Designing an antibody Fv against a winged helix-turn-helix protein

The starting design is an antibody Fv set against a winged helix-turn-helix DNA-binding protein from Prolixibacteraceae, possibly a single domain of it. All structures and binding outcomes here come from computational prediction, not measurement.

Target sequence: MARIKDKTEKKIVQFLDENGPSFLGEVVKELKLSYSKGLEHVTQLLSKGIIKHSDPPLQYELNSEQK

Starting design: VH: QVQLVQSGAEVKKPGASVKVSCKGSGYDFGKYSHHWVRQAPGQRLEWIGEIFPILRYIKYNQKFKGRVTLTVDISASTAYMELSSLRSEDTAVYYCARAIESADIPNALDIWGQGTLVTVSS VL: DVVMTQSPLSLPVTPGEPASISCRSSQSLVSRLGNIYLNWYLQKPGQSPQLLIYGASNRASGVPDRFSGSGSGTDFTLKISRVEAEDVGVYYCMQSFQSPFTFGQGTKVEIK

Here is the predicted structure of the unmutated complex.
């Protein structure tokens, strides 16, 4: 949260904190994002180590190892 | 028009390797996950794994125990599946498929290649 | 691995009559947000599989409305309201909720 400047990225992190592991399609639907925008922001959060891939593919969760 | 075109049939001996290509057209290849699925004669479909280039994500079915390698060449819009240490049980039609981009339910396979028959004869 | 079980495995049908195919999973395919990760494919003779239904009940593009899917949790059904000759082939359910993705045994629909 403190290392995230983008408003949408903060909302994604908050969503995952509240809901646990979630599919990209679920994230974009609940946050009213286009799939393309969701993918872009998730890619940024992944590169920063703030989130990680879950199981199965296209599911994401907060990275508790990175705090 | 969105399509996937696979390389031609292959005949291999046990112990060899095979590399099947899958060329996509009509869409932004790197922004989709691509899956590999096989079907032995008279058997159900079996998921091999997937690769999502832009997310740098690869997942394998553990049943193949490191015998499978998935790669992509984004500039050529082509995915590859290499299966090594071939056995007669690996005789199957191998399919590539694209997952739905815009669905709320990801990983539904909406476009399939024509299939590549790989025959492993002893 | 999630085990997918279809019934019947063979389904001879008369054209114009309804058909129903059951798929059962060894564990729930429903996310915490209520989305369902069950998909149906048809493989016509000599062809690649084609997507019919995704998310248990959503028809893929170009799929006729005589095909419908229903179910939640671990029990799912594909229905064909009036079978046509072009509907012959093997129908597969697939779960996409956990790796590895797994398919049912298939239900062979044929004209009797």
């Amino acid at each position: 949260m403190a290392r995230i400047k983008d408003k949408t990225e903060k909302k994604i992190v908050q969503f995952l904190d509240e809901n646990g592991p979630s599919f990209l399609g679920e994230v974009v639907k609940e946050l009213k994002l286009s799939y393309s925008k969701g993918l872009e922001h998730v890619t940024q959060l992944l590169s920063k180590g703030i989130i990680k891939h879950s199981d199965p593919p296209l599911q994401y969760e907060l990275n508790s190892e990175q705090k | 028009q969105v399509q996937l075109v696979q390389s031609g049939a292959e005949v291999k001996k046990p112990g060899a390797s095979v590399k099947v290509s899958c060329k996509g057209s009509g869409y932004d290849f790197g922004k989709y996950s691509h899956h590999w699925v096989r079907q032995a004669p008279g058997q159900r479909l079996e998921w091999i794994g997937e690769i999502f280039p832009i997310l740098r994500y690869i997942k394998y079915n553990q049943k193949f125990k490191g015998r499978v390698t998935l790669t992509v060449d984004i500039s050529a819009s082509t995915a590859y599946m290499e299966l090594s240490s071939l056995r007669s049980e690996d005789t199957a039609v191998y399919y590539c498929a694209r997952a739905i981009e815009s669905a709320d339910i990801p990983n539904a396979l909406d476009i399939w290649g024509q299939g590549t028959l790989v025959t492993v004869s002893s | 691995d999630v085990v997918m079980t279809q019934s019947p495995l063979s389904l001879p049908v008369t054209p114009g009559e309804p058909a129903s195919i059951s798929c059962r999973s060894s564990q729930s395919l429903v996310s915490r947000l209520g989305n369902i990760y069950l998909n149906w494919y048809l493989q016509k003779p000599g062809q690649s599989p084609q997507l019919l239904i995704y998310g248990a009940s959503n028809r893929a593009s170009g799929v006729p409305d005589r095909f419908s899917g229903s179910g939640s949790g671990t029990d799912f059904t594909l229905k064909i309201s009036r079978v046509e000759a072009e509907d012959v082939g093997v129908y597969y359910c697939m779960q996409s909720f956990q790796s590895p993705f797994t398919f049912g045994q298939g239900t062979k629909v044929e004209i009797k």

Numbering is sequential along each chain, and binder residues are marked VH or VL. In CDR-H2, VH F52, I54 and L55 gather around target L39, while VH K59 forms a salt bridge with target D55. VH E50 and VL F101 meet target P57 in the same loop, and VH E101 lies against target Y35. VL S31, N35 and Y37 hydrogen-bond to target E26, and VL Y37 and F97 rest on target F23.

Would VH S102→G make the binder better?

Prediction: Probably not; it looks unchanged. This CDR-H3 serine only grazes target Y35, and glycine brushes target G25 and Y35 just as lightly. The hydroxyl seems to contribute little, and the starting design stays.

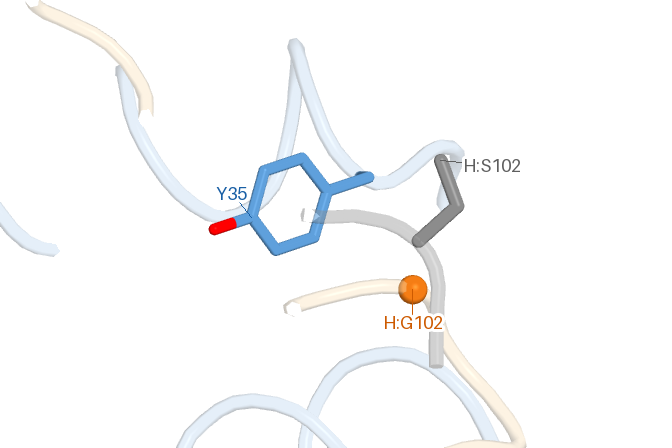
VH S102→G near target Y35, with the old side chain gray, the new one orange and target residues blue. In every panel, a dashed line is a polar contact in that particular model; a bond that most other predictions lack is treated as absent in the text.

What does VH L55→H + VH S102→G + VH D104→G do to affinity for the target?

Prediction: It leaves the expected affinity about where it was. At VH 55, histidine keeps leucine's contact with target L39 and exchanges target H53 for L46. In CDR-H3, VH G102 skims target V28 and Y35, and VH G104 skims target G25, where the aspartate had no steady partner. None of these mutations is kept.

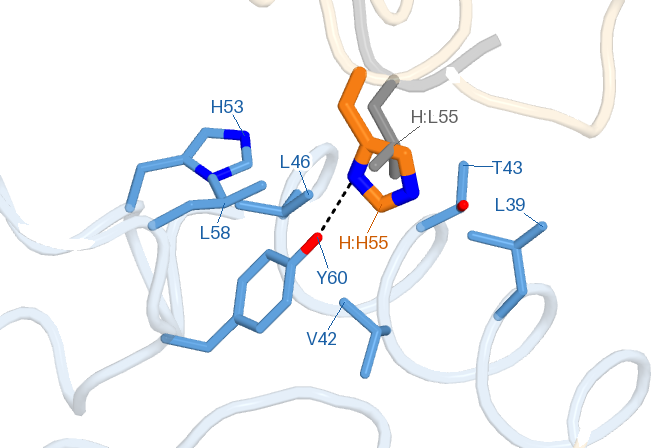
VH L55→H among target L39, L46 and H53.

How would you characterise the effect of VH F52→Y + VL N35→R + VL Y37→K on binding?

Prediction: Unfavourable; modelled binding suffers. Originally VH F52 touches target L39 and L58, VL N35 and Y37 hydrogen-bond to target E26, and VL Y37 also covers target F23. Positive side chains might seem natural partners for a glutamate, but they differ in reach and shape from those they replace. The mutant cannot be placed reliably, so its contacts are unknown and no single mutation can be blamed.

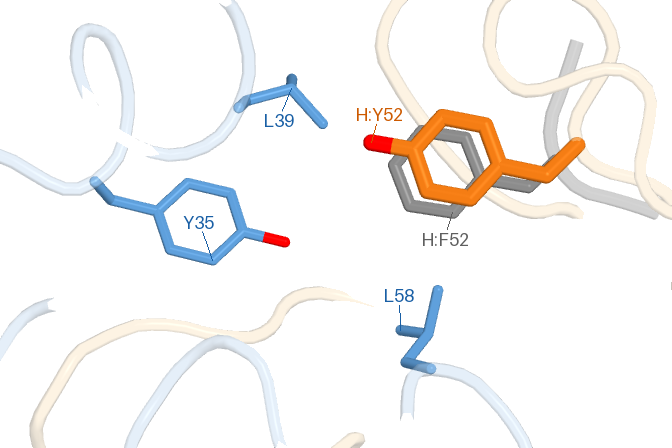
VH F52→Y beside target Y35, L39 and L58.

Would VL S31→Y improve the binder?

Prediction: Probably not; it looks level with the start. The CDR-L1 serine hydrogen-bonds to target E26. Tyrosine instead bonds to the backbone of target P21 and lies across target F23 and E26, while VL N35 loses its bond to target E26. Gains and losses plausibly cancel, and serine stays.

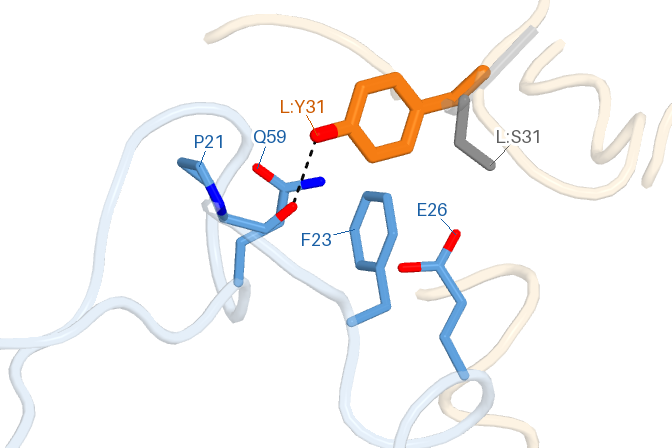
VL S31→Y with target P21, F23 and E26.

What happens to affinity with VH Y57→R?

Prediction: Computed affinity rises. The CDR-H2 tyrosine sits against target H53 and P57. Arginine keeps target H53, reaches target L58 and hydrogen-bonds to target Y60, suggesting that a long, flexible donor suits this patch of strands and loop. Elsewhere, VH I100 and the backbone of VH K31 engage target Y35, though some packing is lost, including VH E50 against target P57. This mutant becomes the best design so far and the basis for what follows.

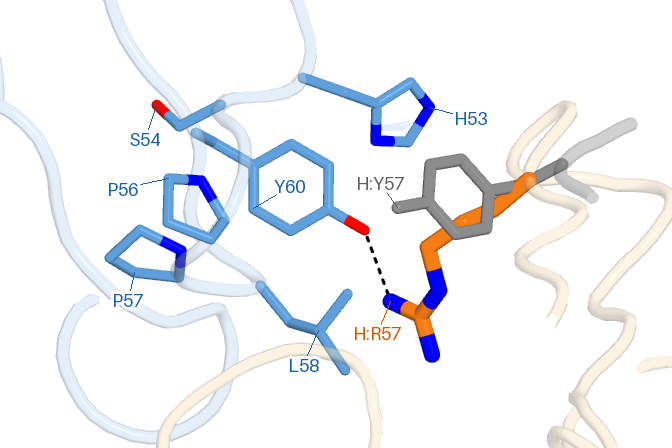
VH Y57→R beside target H53, P57, L58 and Y60.

How does VH N107→P affect binding to the target?

Prediction: Unfavourably; binding is expected to weaken. The CDR-H3 asparagine lightly touches target F23 and L58, whereas proline finds no steady partner. VH K31 and I100 let go of target Y35, and VH E101 changes how it bonds to target G25. Proline restricts the backbone and may shift the loop unhelpfully in this design, so the asparagine stays.

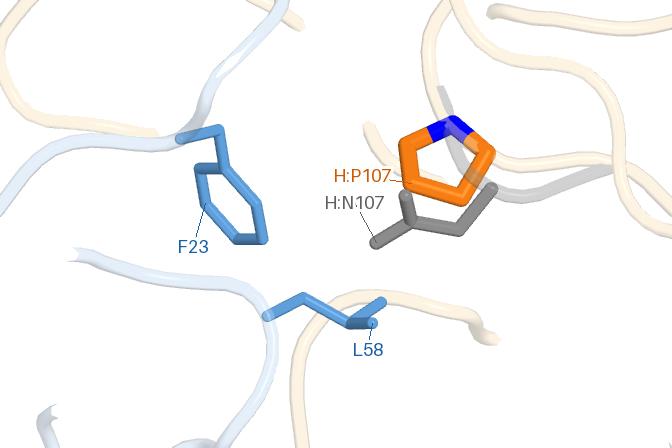
VH N107→P near target F23 and L58.

Would VH A103→Y + VL S31→R + VL Q98→F make the binder better?

Prediction: Probably not; it looks far worse. Beforehand, VH A103 fits against target G25 and K29, VL S31 touches target F23 and bonds to target E26, and VL Q98 meets target P56. Every replacement is bulkier, so crowding is possible, but no dependable structure of the complex emerges to show it. The set is dropped.

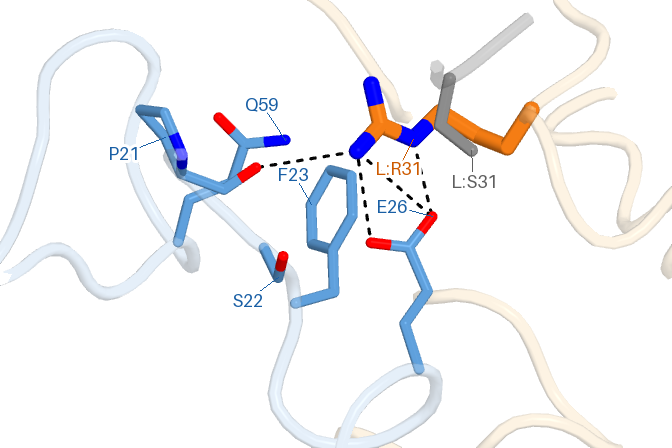
VL S31→R, one mutation of this set, with target P21, F23 and E26.

What does VH F52→Y + VL L33→P + VL F97→Y do to affinity?

Prediction: It sharply reduces modelled affinity. The original residues supply nonpolar contact: VH F52 to target L39, VL L33 to target F15 and E26, and VL F97 to target F23. Added hydroxyls may be costly to bury, and proline could distort CDR-L1. With the mutant's placement uncertain and the mutations made together, these remain guesses.

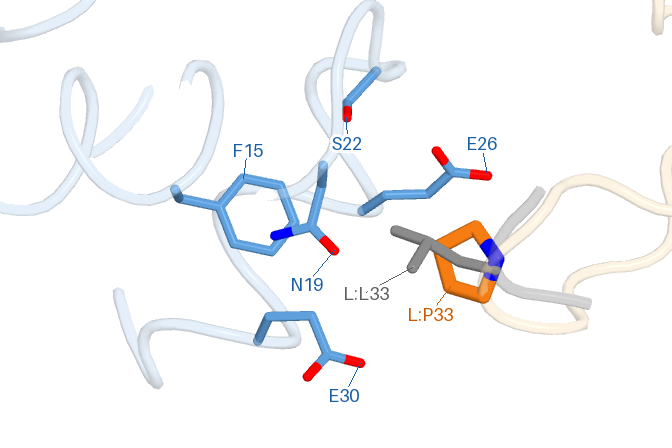
VL L33→P near target F15, N19 and E26.

How would you describe the effect of VH E101→H on binding?

Prediction: Unfavourable; computed binding declines. The CDR-H3 glutamate lies against target L24, and its backbone bonds to that of target G25. Histidine contacts target Y35 and L58 instead. VH R57 also loses its bond to target Y60, and VH K59 its salt bridge with target D55, so the ring may disturb the seating of the wider VH surface. Glutamate is retained.

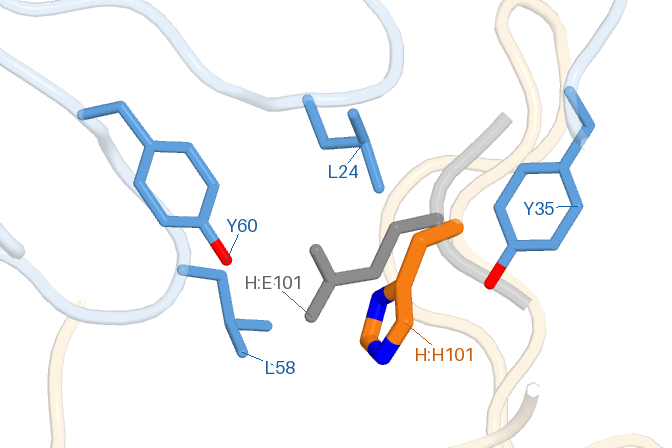
VH E101→H among target L24, Y35, L58 and Y60.

Would VL S31→R on its own make the binder better?

Prediction: Probably not; it looks worse. Arginine replaces serine's hydrogen bond to target E26 with a salt bridge and bonds to the backbone of target P21. However, VL N35 loses target E26, VL F97 loses target F23, and VL Q98 loses target P56. Tyrosine here also cost the VL N35 bond without an overall penalty, so the added charge or the lost CDR-L3 packing is a likelier cause than size alone.

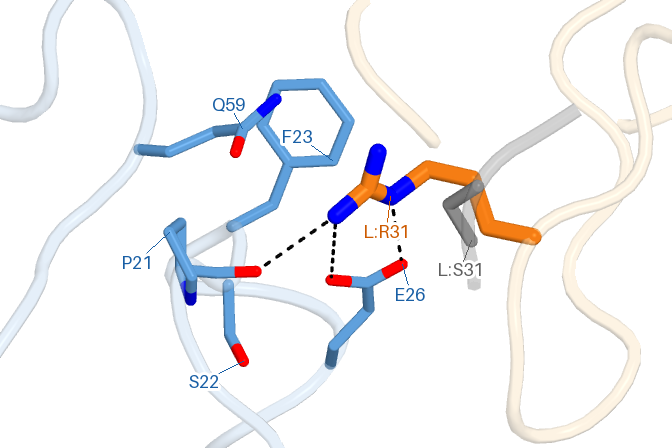
VL S31→R beside target P21, F23 and E26.

What does VH I100→L do to affinity for the target?

Prediction: It lowers the expected affinity. Isoleucine in CDR-H3 leans on target Y35, but leucine makes no lasting contact, and the backbone bond between VH E101 and target G25 disappears. The side chains are isomers, so the position of the branch probably matters to the fit. Isoleucine stays.

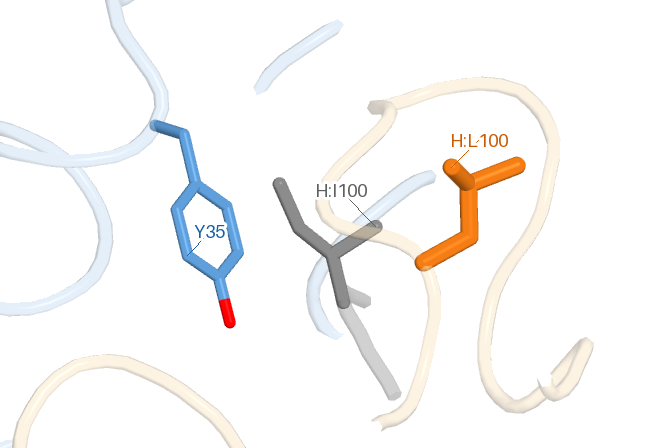
VH I100→L next to target Y35.

How would you characterise the effect of VH H35→M + VH L55→V + VL F97→L on binding?

Prediction: Strongly favourable; modelled binding improves greatly. In CDR-H1, methionine reaches target P57, where histidine had no steady contact. VH W47 and E50 also close on that proline, and VH F52 regains target L58. Valine at VH 55 gives up target L39 and settles against target H53, keeping its backbone bond there and its contact with target L46. Leucine at VL 97 still meets target F23.

A snugger enclosure for the nonpolar ring of target P57 may explain the gain, which comes even though VH R57 loses its bond to target Y60. No mutation can take the credit alone, and all three join VH Y57→R in the best design so far.

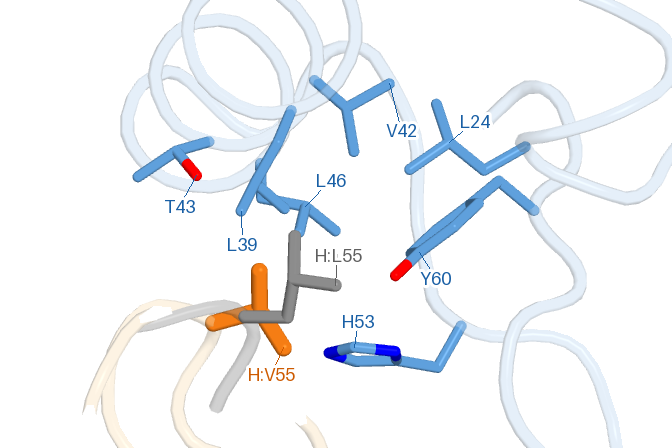
VH L55→V among target L39, L46 and H53.

Would VL F101→V improve the binder?

Prediction: Probably not; it looks worse. Either CDR-L3 side chain touches target P57, but with valine, framework residue VH W47 loses that proline. VH N107 gains a bond to the backbone of target P57 while leaving target F23. The larger phenylalanine probably completes the pocket better, and it is kept.

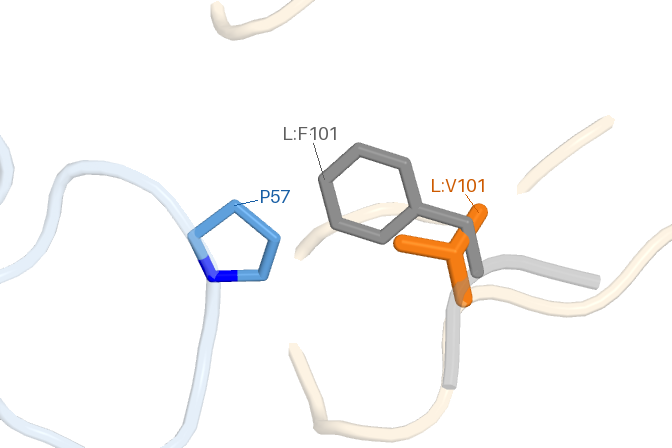
VL F101→V beside target P57.

What happens to affinity with VH K59→E?

Prediction: Computed affinity falls steeply. The CDR-H2 lysine lies along target D55 and forms a salt bridge with it. Glutamate loses this pairing and touches target P57, which in turn parts from VH M35, W47 and E50. Repulsion between like charges plausibly displaces the target loop, and a restored bond from VH R57 to target Y60 does not compensate. Lysine stays.

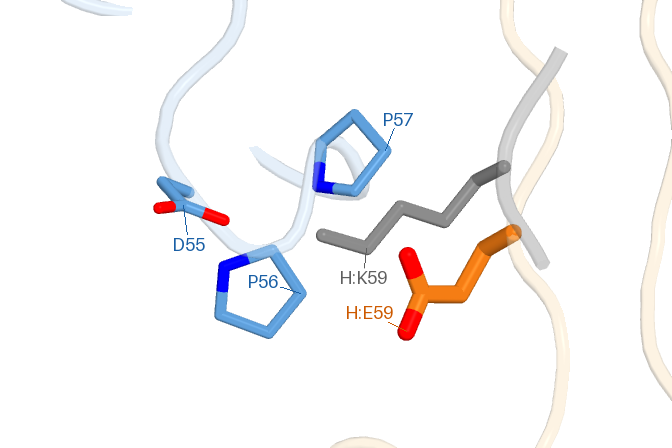
VH K59→E with target D55, P56 and P57.

How does VH N107→P affect binding when made in the best design so far?

Prediction: Favourably; binding is expected to improve. Here the asparagine already rests against target F23 and L58, and proline keeps both, while VH E101 gains packing and a hydrogen bond with target Y35. The same mutation hurt when this position only grazed the target. Proline may therefore help once the surrounding mutations seat the loop in a shape it can hold. It is carried forward.

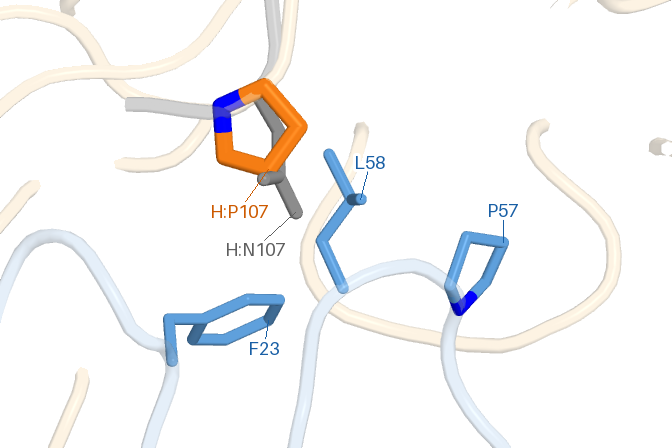
VH N107→P with target F23, P57 and L58.

Would VL S99→R make the binder better?

Prediction: Probably not; it looks far worse. This CDR-L3 serine sits against target D55, where arginine might be expected to add a salt bridge. Yet the mutant has no trustworthy placement, so its contacts cannot explain the result. There may be too little room beside an aspartate already paired with VH K59. Serine stays.

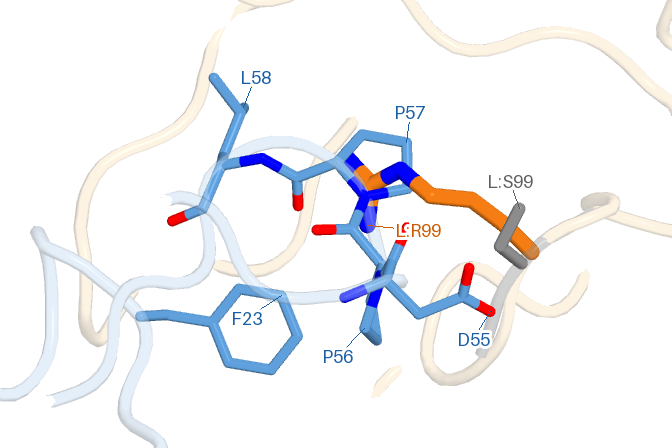
VL S99→R laid onto the earlier design's pose, near target D55, P56 and P57.

The best design overall carries VH H35→M + VH L55→V + VH Y57→R + VH N107→P + VL F97→L. It is predicted to bind far better than the start, and its interface is modelled with confidence.

Final design: VH: QVQLVQSGAEVKKPGASVKVSCKGSGYDFGKYSHMWVRQAPGQRLEWIGEIFPIVRRIKYNQKFKGRVTLTVDISASTAYMELSSLRSEDTAVYYCARAIESADIPPALDIWGQGTLVTVSS VL: DVVMTQSPLSLPVTPGEPASISCRSSQSLVSRLGNIYLNWYLQKPGQSPQLLIYGASNRASGVPDRFSGSGSGTDFTLKISRVEAEDVGVYYCMQSLQSPFTFGQGTKVEIK

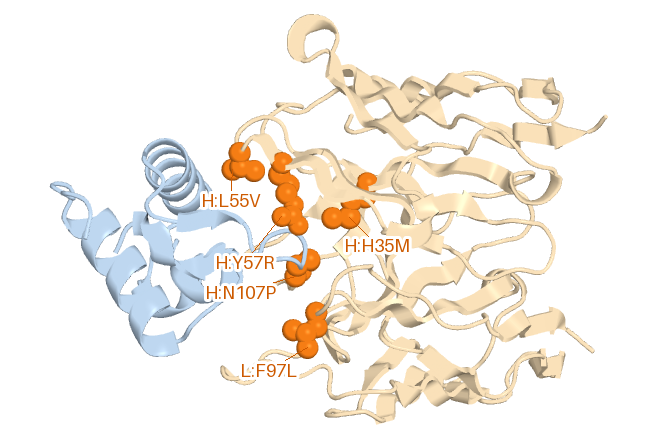
The whole final complex, with the target pale blue, the binder pale orange and side chains that differ from the start as orange spheres.

The predictions favor a binder that encloses target P57, here with VH M35, W47 and E50 and a full-sized ring at VL F101, and offers target D55 a positive charge at VH 59. Alongside, they favor arginine at VH 57, which ends up bonding to the backbone of target S54 and D55, and nonpolar side chains at VH 52, 54 and 55 over target L39, L46, H53 and L58.

In CDR-H3, the preferred residues are VH I100, VH E101 against target L24, G25 and Y35, and VH P107, provided the loop already lies against target F23 and L58. VL S31, N35 and Y37 supply neutral hydrogen-bond donors to target E26, while VL L33 and L97 cover target F15 and F23 respectively.

The predictions argue against a negative charge at VH 59, leucine at VH 100, histidine at VH 101 and valine at VL 101. They also disfavor arginine at VL 31 or 99, however inviting the nearby acidic residues of the target appear.